The target was the DUF5666 domain-containing protein from Propionivibrio.

Target sequence: MRSLLLNALCATVFAFSATTALAADVKMVGVVEKIQLAPDGKSAKATLKDNKSGNSVVLSIGDDETLDKFKDKRIQVGDEIRARFDDAGGNNQSKSFRKTAGC

Starting nanobody, numbered sequentially along the chain: DVQLQASGGGSVQAGGSLRLSCVASQNLFRFAMVGWYRQVPGSQRERVALIFRDDILYAGSVEGRFTISRDNAKNSIYLQMNNLKPEDSAVYYCRASGKSQYWGQGTQVTVSS

The two are predicted to dock like this:
Amino acid sequence: MRSLLLNALCATVFAFSATTALAADVKMVGVVEKIQLAPDGKSAKATLKDNKSGNSVVLSIGDDETLDKFKDKRIQVGDEIRARFDDAGGNNQSKSFRKTAGC
Amino acid sequence: DVQLQASGGGSVQAGGSLRLSCVASQNLFRFAMVGWYRQVPGSQRERVALIFRDDILYAGSVEGRFTISRDNAKNSIYLQMNNLKPEDSAVYYCRASGKSQYWGQGTQVTVSS
Repeated sequence: MRSLLLNALCATVFAFSATTALAADVKMVGVVEKIQLAPDGKSAKATLKDNKSGNSVVLSIGDDETLDKFKDKRIQVGDEIRARFDDAGGNNQSKSFRKTAGC
Repeated sequence: DVQLQASGGGSVQAGGSLRLSCVASQNLFRFAMVGWYRQVPGSQRERVALIFRDDILYAGSVEGRFTISRDNAKNSIYLQMNNLKPEDSAVYYCRASGKSQYWGQGTQVTVSS
């Protein structure tokens, strides 16, 4: 029982443990201004003009589904996109890049 | 072509405060996103604070202790860091992201227990 109390006191350290929450992804809706496929076709940069502010942001695209849609023009300049990306790595890595339902 | 100059780092004891500054060579309002990021050697870079439109996003570990601000007349953003902890020790980088993205050179923050 003596060692159990010491273990319980050590276990209270878990309340501050390094479970720092990851920063939430950035979400936006914007219109594609530019698509730049890498020469090897395995990555791209897409420039989106934010619908709310009119300011543009460049996203990094690395998923095969989105890359294929760039290559076959299912997504192109002028399309409206709902995007979610991770800004923490410093390259605005896209996690979701979906064409919105048209009007 | 945009230069970002970060400053204000240093050494402090836990519970202390520092104010970081980042001066841009061009107007910051032209960038969709401006913010502060930090990195400990061997770890991934993490967002500390971000201004996106009218929204401010903080890392959970710094919320309530750190405040980002922007002065467009001085082409500057700031990070007021209060109640510093040893785990806040890192190189802090400012960033401006728009049609292109730019990083400052970084400023070291060291918090001793």

All structures and binding effects here are a model's predictions, and none was measured.

The first mutant was F52→L in CDR2, where the binder's phenylalanine lay against target V26 and M28. In the model, it left the binder about as sticky as before, and the starting sequence remained the working design. Leucine only grazed target V26 and K27. Small gains elsewhere, such as a hydrogen bond from binder R95 to the target D87 backbone, may have offset the looser fit.

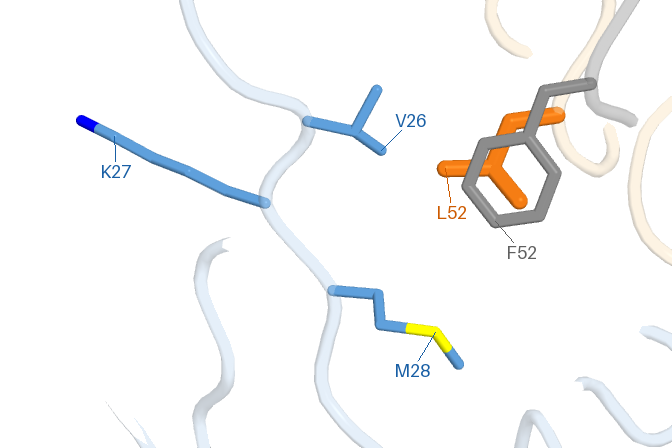
F52→L beside target V26, K27 and M28, with the old side chain gray, the new one orange and target residues blue. Throughout, dashed lines are the polar contacts of just the one model drawn; a bond that most other predictions lack is treated as absent in the text.

Q101→F changed a CDR3 glutamine that brushed target G90, N91 and N92. It was predicted to make the binder more potent, and this mutant became the working design. The ring packed against target K45, V58, N91 and N92, while binder Y37 settled against target G89 and G90. A broad hydrophobic group probably covered surface that glutamine had left underused.

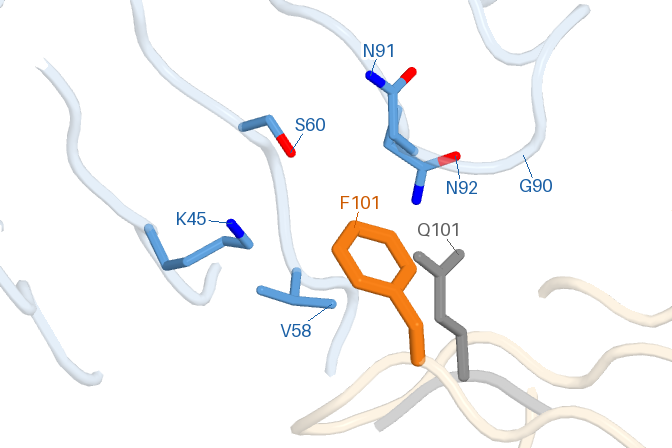
Q101→F among target K45, V58, N91 and N92.

R53→N replaced a CDR2 arginine that formed a salt bridge with target D50 and leaned on target K52, despite their like charges. Predicted affinity declined sharply from the working design. Asparagine hydrogen-bonded to target D50 and S53, but these neutral bonds apparently could not replace the charge pair and the long side chain's packing.

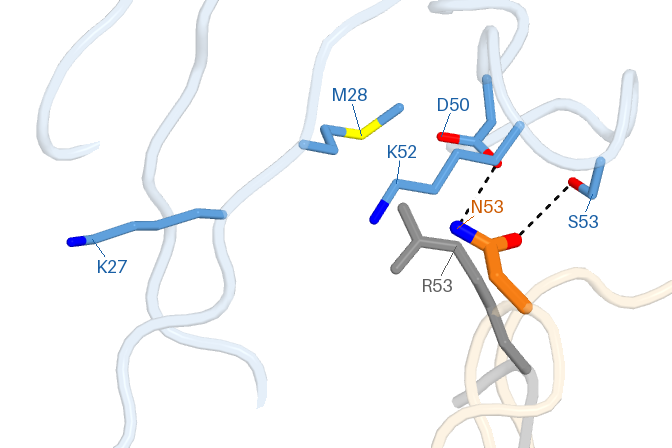
R53→N near target D50, K52 and S53.

F52→L/S97→T/G98→R altered the ring resting on target V26 and two CDR3 residues: S97 hydrogen-bonded to target N92, and G98 made a backbone-to-backbone hydrogen bond with target V58. The computed consequence was much weaker binding. T97 pressed on target V57, L52 and R98 made only glancing contacts, and both hydrogen bonds disappeared. Since F52→L had been neutral in the starting sequence, suspicion fell on the CDR3 pair, without separating them.

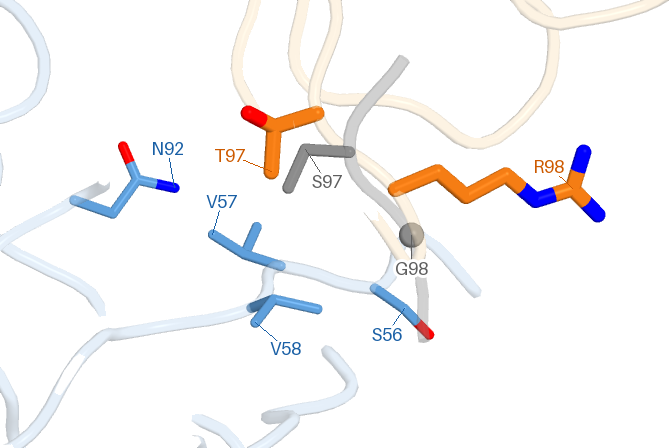
S97→T and G98→R beside target S56, V57, V58 and N92.

S97→N changed only the serine bonded to target N92. Modelled against the target, it showed a loss in affinity. Asparagine instead lay against target V58 and bonded to its backbone, while binder F29 and Y37 lost hydrogen bonds to target N55 and the D87 backbone. The larger side chain may have nudged the binder out of position.

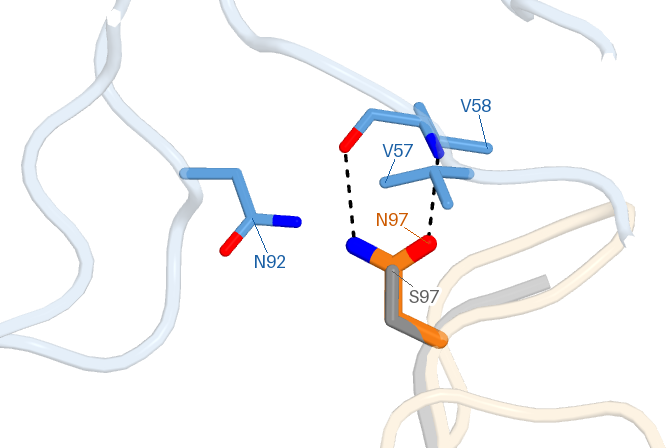
S97→N near target V57, V58 and N92, with the old binder laid onto the new pose.

F101→Y added a hydroxyl to the ring seated among target K45, V58, N91 and N92. In the prediction, this made the binder less sticky. Tyrosine hydrogen-bonded to target S60 and the N91 backbone but no longer packed against K45. Accommodating the hydroxyl may have cost more in fit than the new bonds returned.

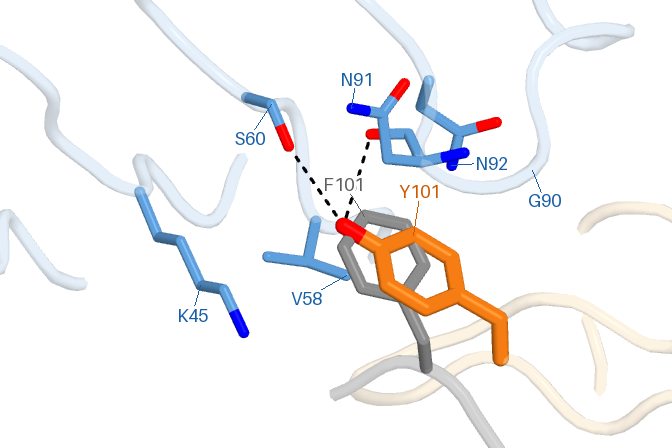
F101→Y among target K45, V58, S60, N91 and N92.

R30→I replaced a CDR1 arginine that only skimmed target N55. The mutant was expected to bind less potently than the working design. Isoleucine skimmed the same residue and nothing else changed, so the contacts offered no explanation.

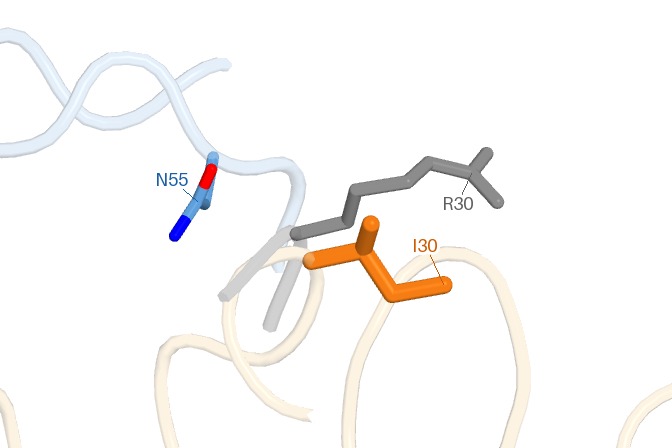
R30→I beside target N55.

F31→V shrank the next CDR1 residue, also in faint contact with target N55. Computed affinity fell below that of the working design. Valine kept the faint contact, while binder M33 lost its packing against target N92. The ring may have helped shape CDR1, though the evidence was indirect.

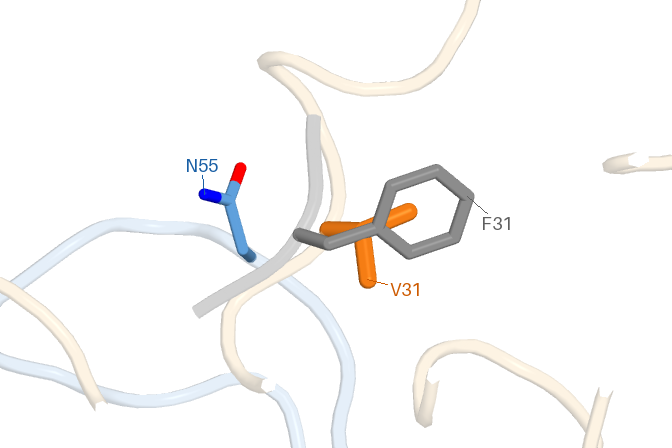
F31→V beside target N55.

F31→S/M33→E/S97→K changed the ring near target N55, a CDR1 methionine lying against target F85, D87 and N92, and the serine bonded to N92. The predicted consequence was greatly weakened binding. The model could not place this mutant reliably, so its contacts were unknown. A glutamate beside acidic D87 and hydrophobic F85 was a plausible liability, but the other two mutations could also have contributed.

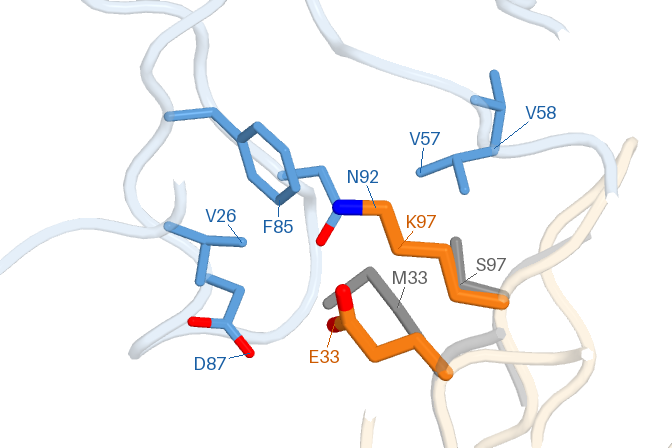
S97→K and M33→E near target F85, D87 and N92, with the mutant laid onto the earlier design's pose.

A32→S put a hydroxyl on a CDR1 alanine that lightly touched target D50, S53, N55 and V57. Modelled against the target, it showed essentially no change in affinity and was not carried forward. Serine hydrogen-bonded to target S53 and N55, but binder M33 and R47 lost packing against target D87. The gains and losses seemed to cancel.

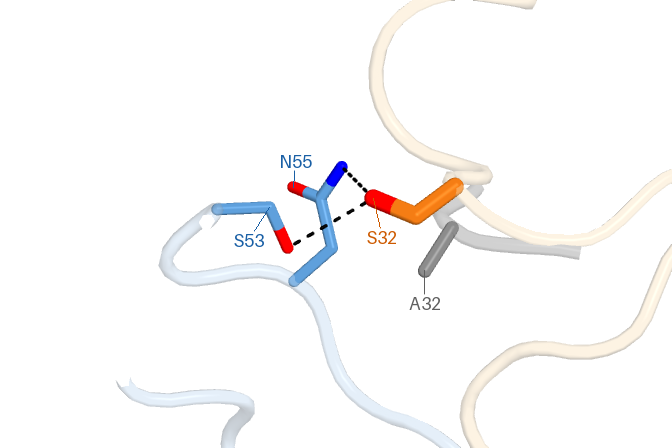
A32→S beside target S53 and N55, with the old binder laid onto the new pose.

R95→A truncated a CDR3 arginine that formed a salt bridge with target D87, lay against G90, and hydrogen-bonded to the G90 backbone and to N92. In the model, the binder became far less sticky. Alanine kept no stable contact, and binder Y37 also lost a hydrogen bond to target D87. Arginine's reach and charge probably anchored this whole target loop.

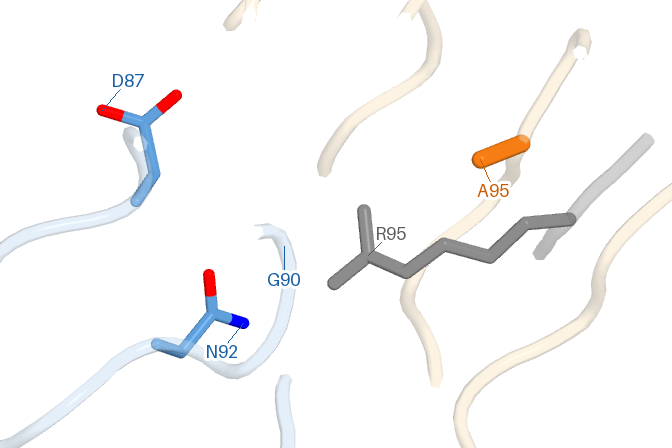
R95→A near target D87, G90 and N92.

F52→Y added a hydroxyl to the CDR2 ring resting on target V26. The mutant was predicted to be far less potent than the working design. Tyrosine still rested on V26, and the only loss was binder M33's packing against target N92, too little to explain the drop. An unpaired hydroxyl beside a hydrophobic patch was one possibility, consistent with the earlier tolerance of leucine.

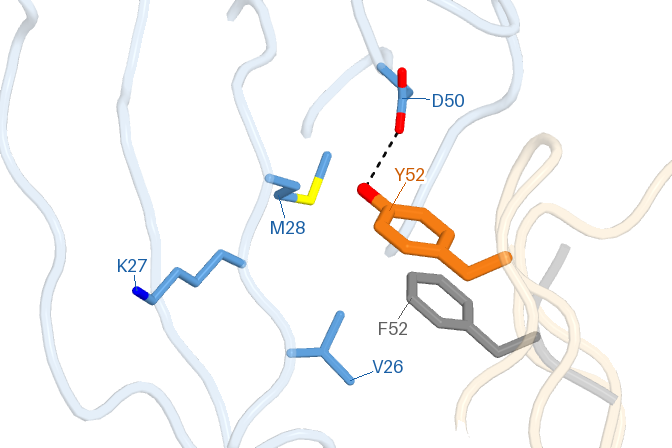
F52→Y near target V26, K27, M28 and D50.

G98→P replaced the CDR3 glycine whose backbone paired with target V58. Predicted affinity dropped steeply from the working design. Proline packed against target S56, V57 and V58, but the backbone hydrogen bond was gone. Proline lacks an amide hydrogen and restricts the chain's geometry, either of which could have prevented pairing with this strand.

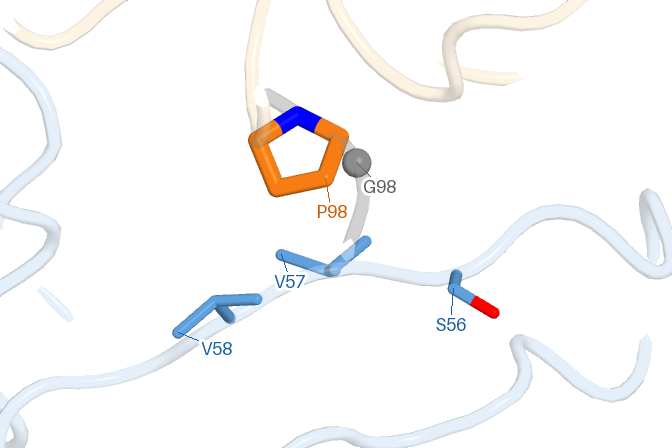
G98→P against target S56, V57 and V58.

F101→K exchanged the ring contacting target K45, V58, N91 and N92 for a flexible, charged chain. The computed consequence was severely weakened binding. No dependable arrangement of the complex emerged. Losing the ring and bringing a positive charge toward target K45 were both likely costs.

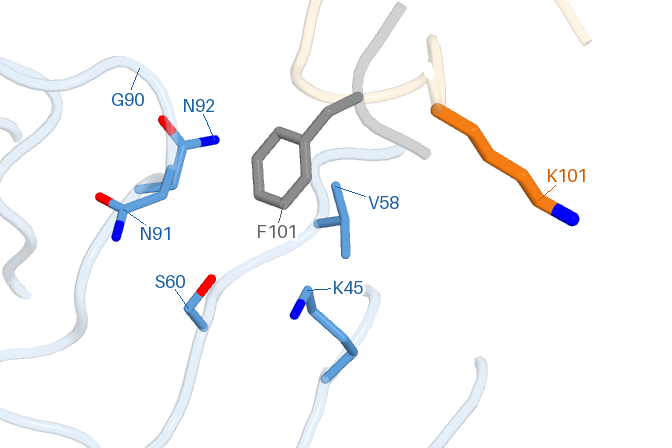
F101→K near target K45, V58, N91 and N92, with the mutant laid onto the earlier design's pose.

R30→I/S97→Q/G98→S changed the arginine skimming target N55 and the residues hydrogen-bonded to target N92 and V58. Modelled against the target, the mutant showed a large loss in affinity. I30 made no lasting contact, Q97 touched target V57 and bonded to the S56 backbone, and S98 lost the pairing with V58. Crowding along the strand was plausible, but R30→I had been unfavorable alone, so the blame could not be assigned.

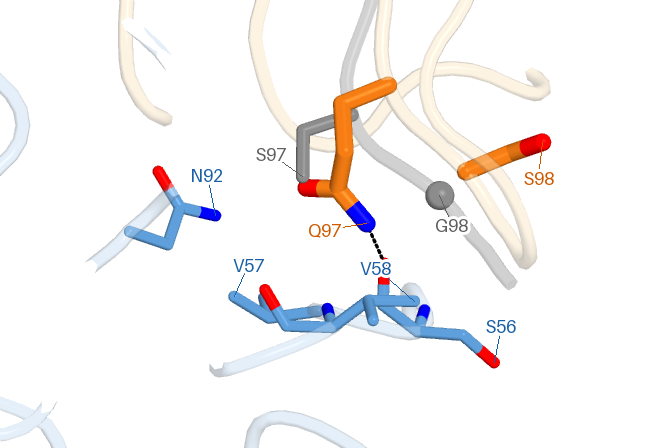
S97→Q and G98→S beside target S56, V57, V58 and N92.

F29→T replaced a CDR1 phenylalanine whose backbone hydrogen-bonded to target N55. In the prediction, it left the binder much less sticky. Threonine only grazed N55, and binder Y37 shifted away from target G89. Because the lost bond came from the backbone, the ring had probably acted indirectly, by holding CDR1 in shape.

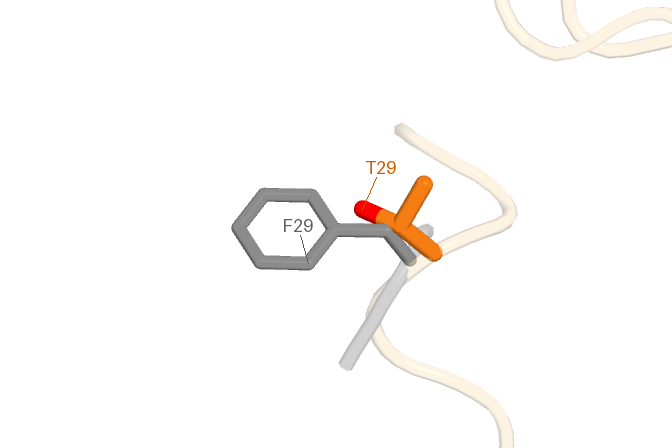
F29→T, with no target residue close enough to be drawn.

F31→Y/S97→A/S100→M changed the ring brushing target N55, the serine bonded to target N92, and a CDR3 serine just touching target V58. The mutant was predicted to bind more potently and became the working design. Y31 packed against N55, A97 gave up the hydrogen bond for light contacts, and M100 still only grazed V58. Binder F52 gained packing against target V57, and binder K99 gained a backbone hydrogen bond to target T47. A small residue at 97 may have let CDR3 settle along the strand, but no mutation could be credited individually.

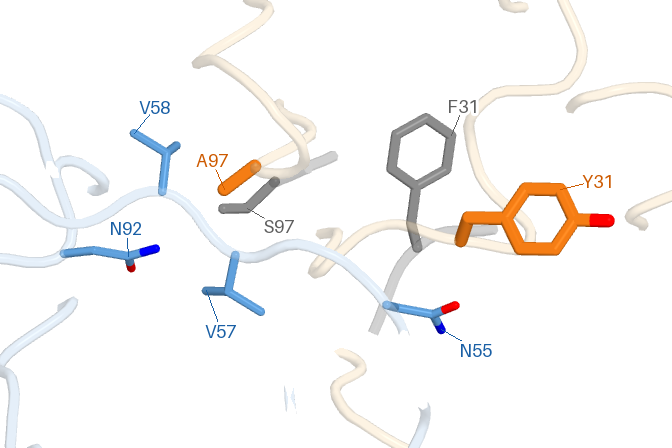
S97→A and F31→Y near target N55, V57, V58 and N92.

Y31→L/L50→I/G98→D changed the ring against target N55, a CDR2 leucine grazing target D87, and the glycine paired with target V58. Computed affinity declined from the working design. L31 made only slight contact with N55, I50 still grazed D87, and D98 kept the backbone pairing, showing that it did not strictly require glycine. Binder K99 lost its bond to target T47. That loss and the thinner packing at 31 were possible causes, with none of the mutations isolated.

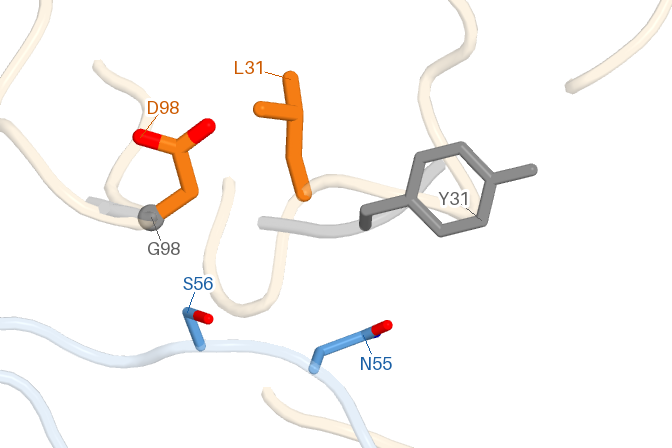
G98→D and Y31→L near target N55 and S56.

The best design overall carried F31→Y/S97→A/S100→M/Q101→F. It was predicted to bind far better than the starting nanobody, with a confidently modelled interface.

Final sequence: DVQLQASGGGSVQAGGSLRLSCVASQNLFRYAMVGWYRQVPGSQRERVALIFRDDILYAGSVEGRFTISRDNAKNSIYLQMNNLKPEDSAVYYCRAAGKMFYWGQGTQVTVSS

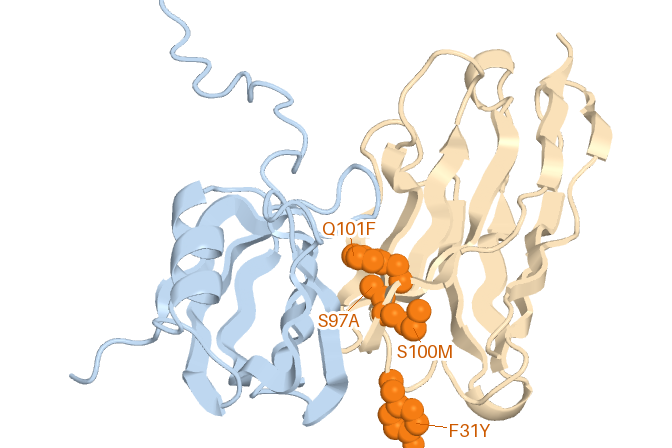
The final complex, with the target pale blue, the binder pale orange and side chains that differ from the start shown as orange spheres.

The predictions favored arginines at binder positions 53 and 95, paired with target D50 and D87, and phenylalanine at 101, against target K45, V58, N91 and N92. Along the target strand at V57 and V58, they favored a small residue at 97, either serine or alanine, and glycine at 98, with its backbone bonded to V58. Position 52 suited a hydrophobic side chain against target V26, with phenylalanine retained and leucine tolerated in the starting sequence. Near target N55, the model preferred F29, R30 and an aromatic ring at 31. Binder M33 lay against target F85 and D87, and framework Y37, R47 and W103 supported the target's D87–G90 loop, though none of these four was tested alone.

The predictions argued against shortening the two salt-bridging arginines, adding a hydroxyl at 52 or 101, placing lysine at 101 or proline at 98, enlarging 97, and removing the CDR1 rings. New hydrogen bonds alone did not raise predicted affinity when they came at the expense of existing packing or charge pairs.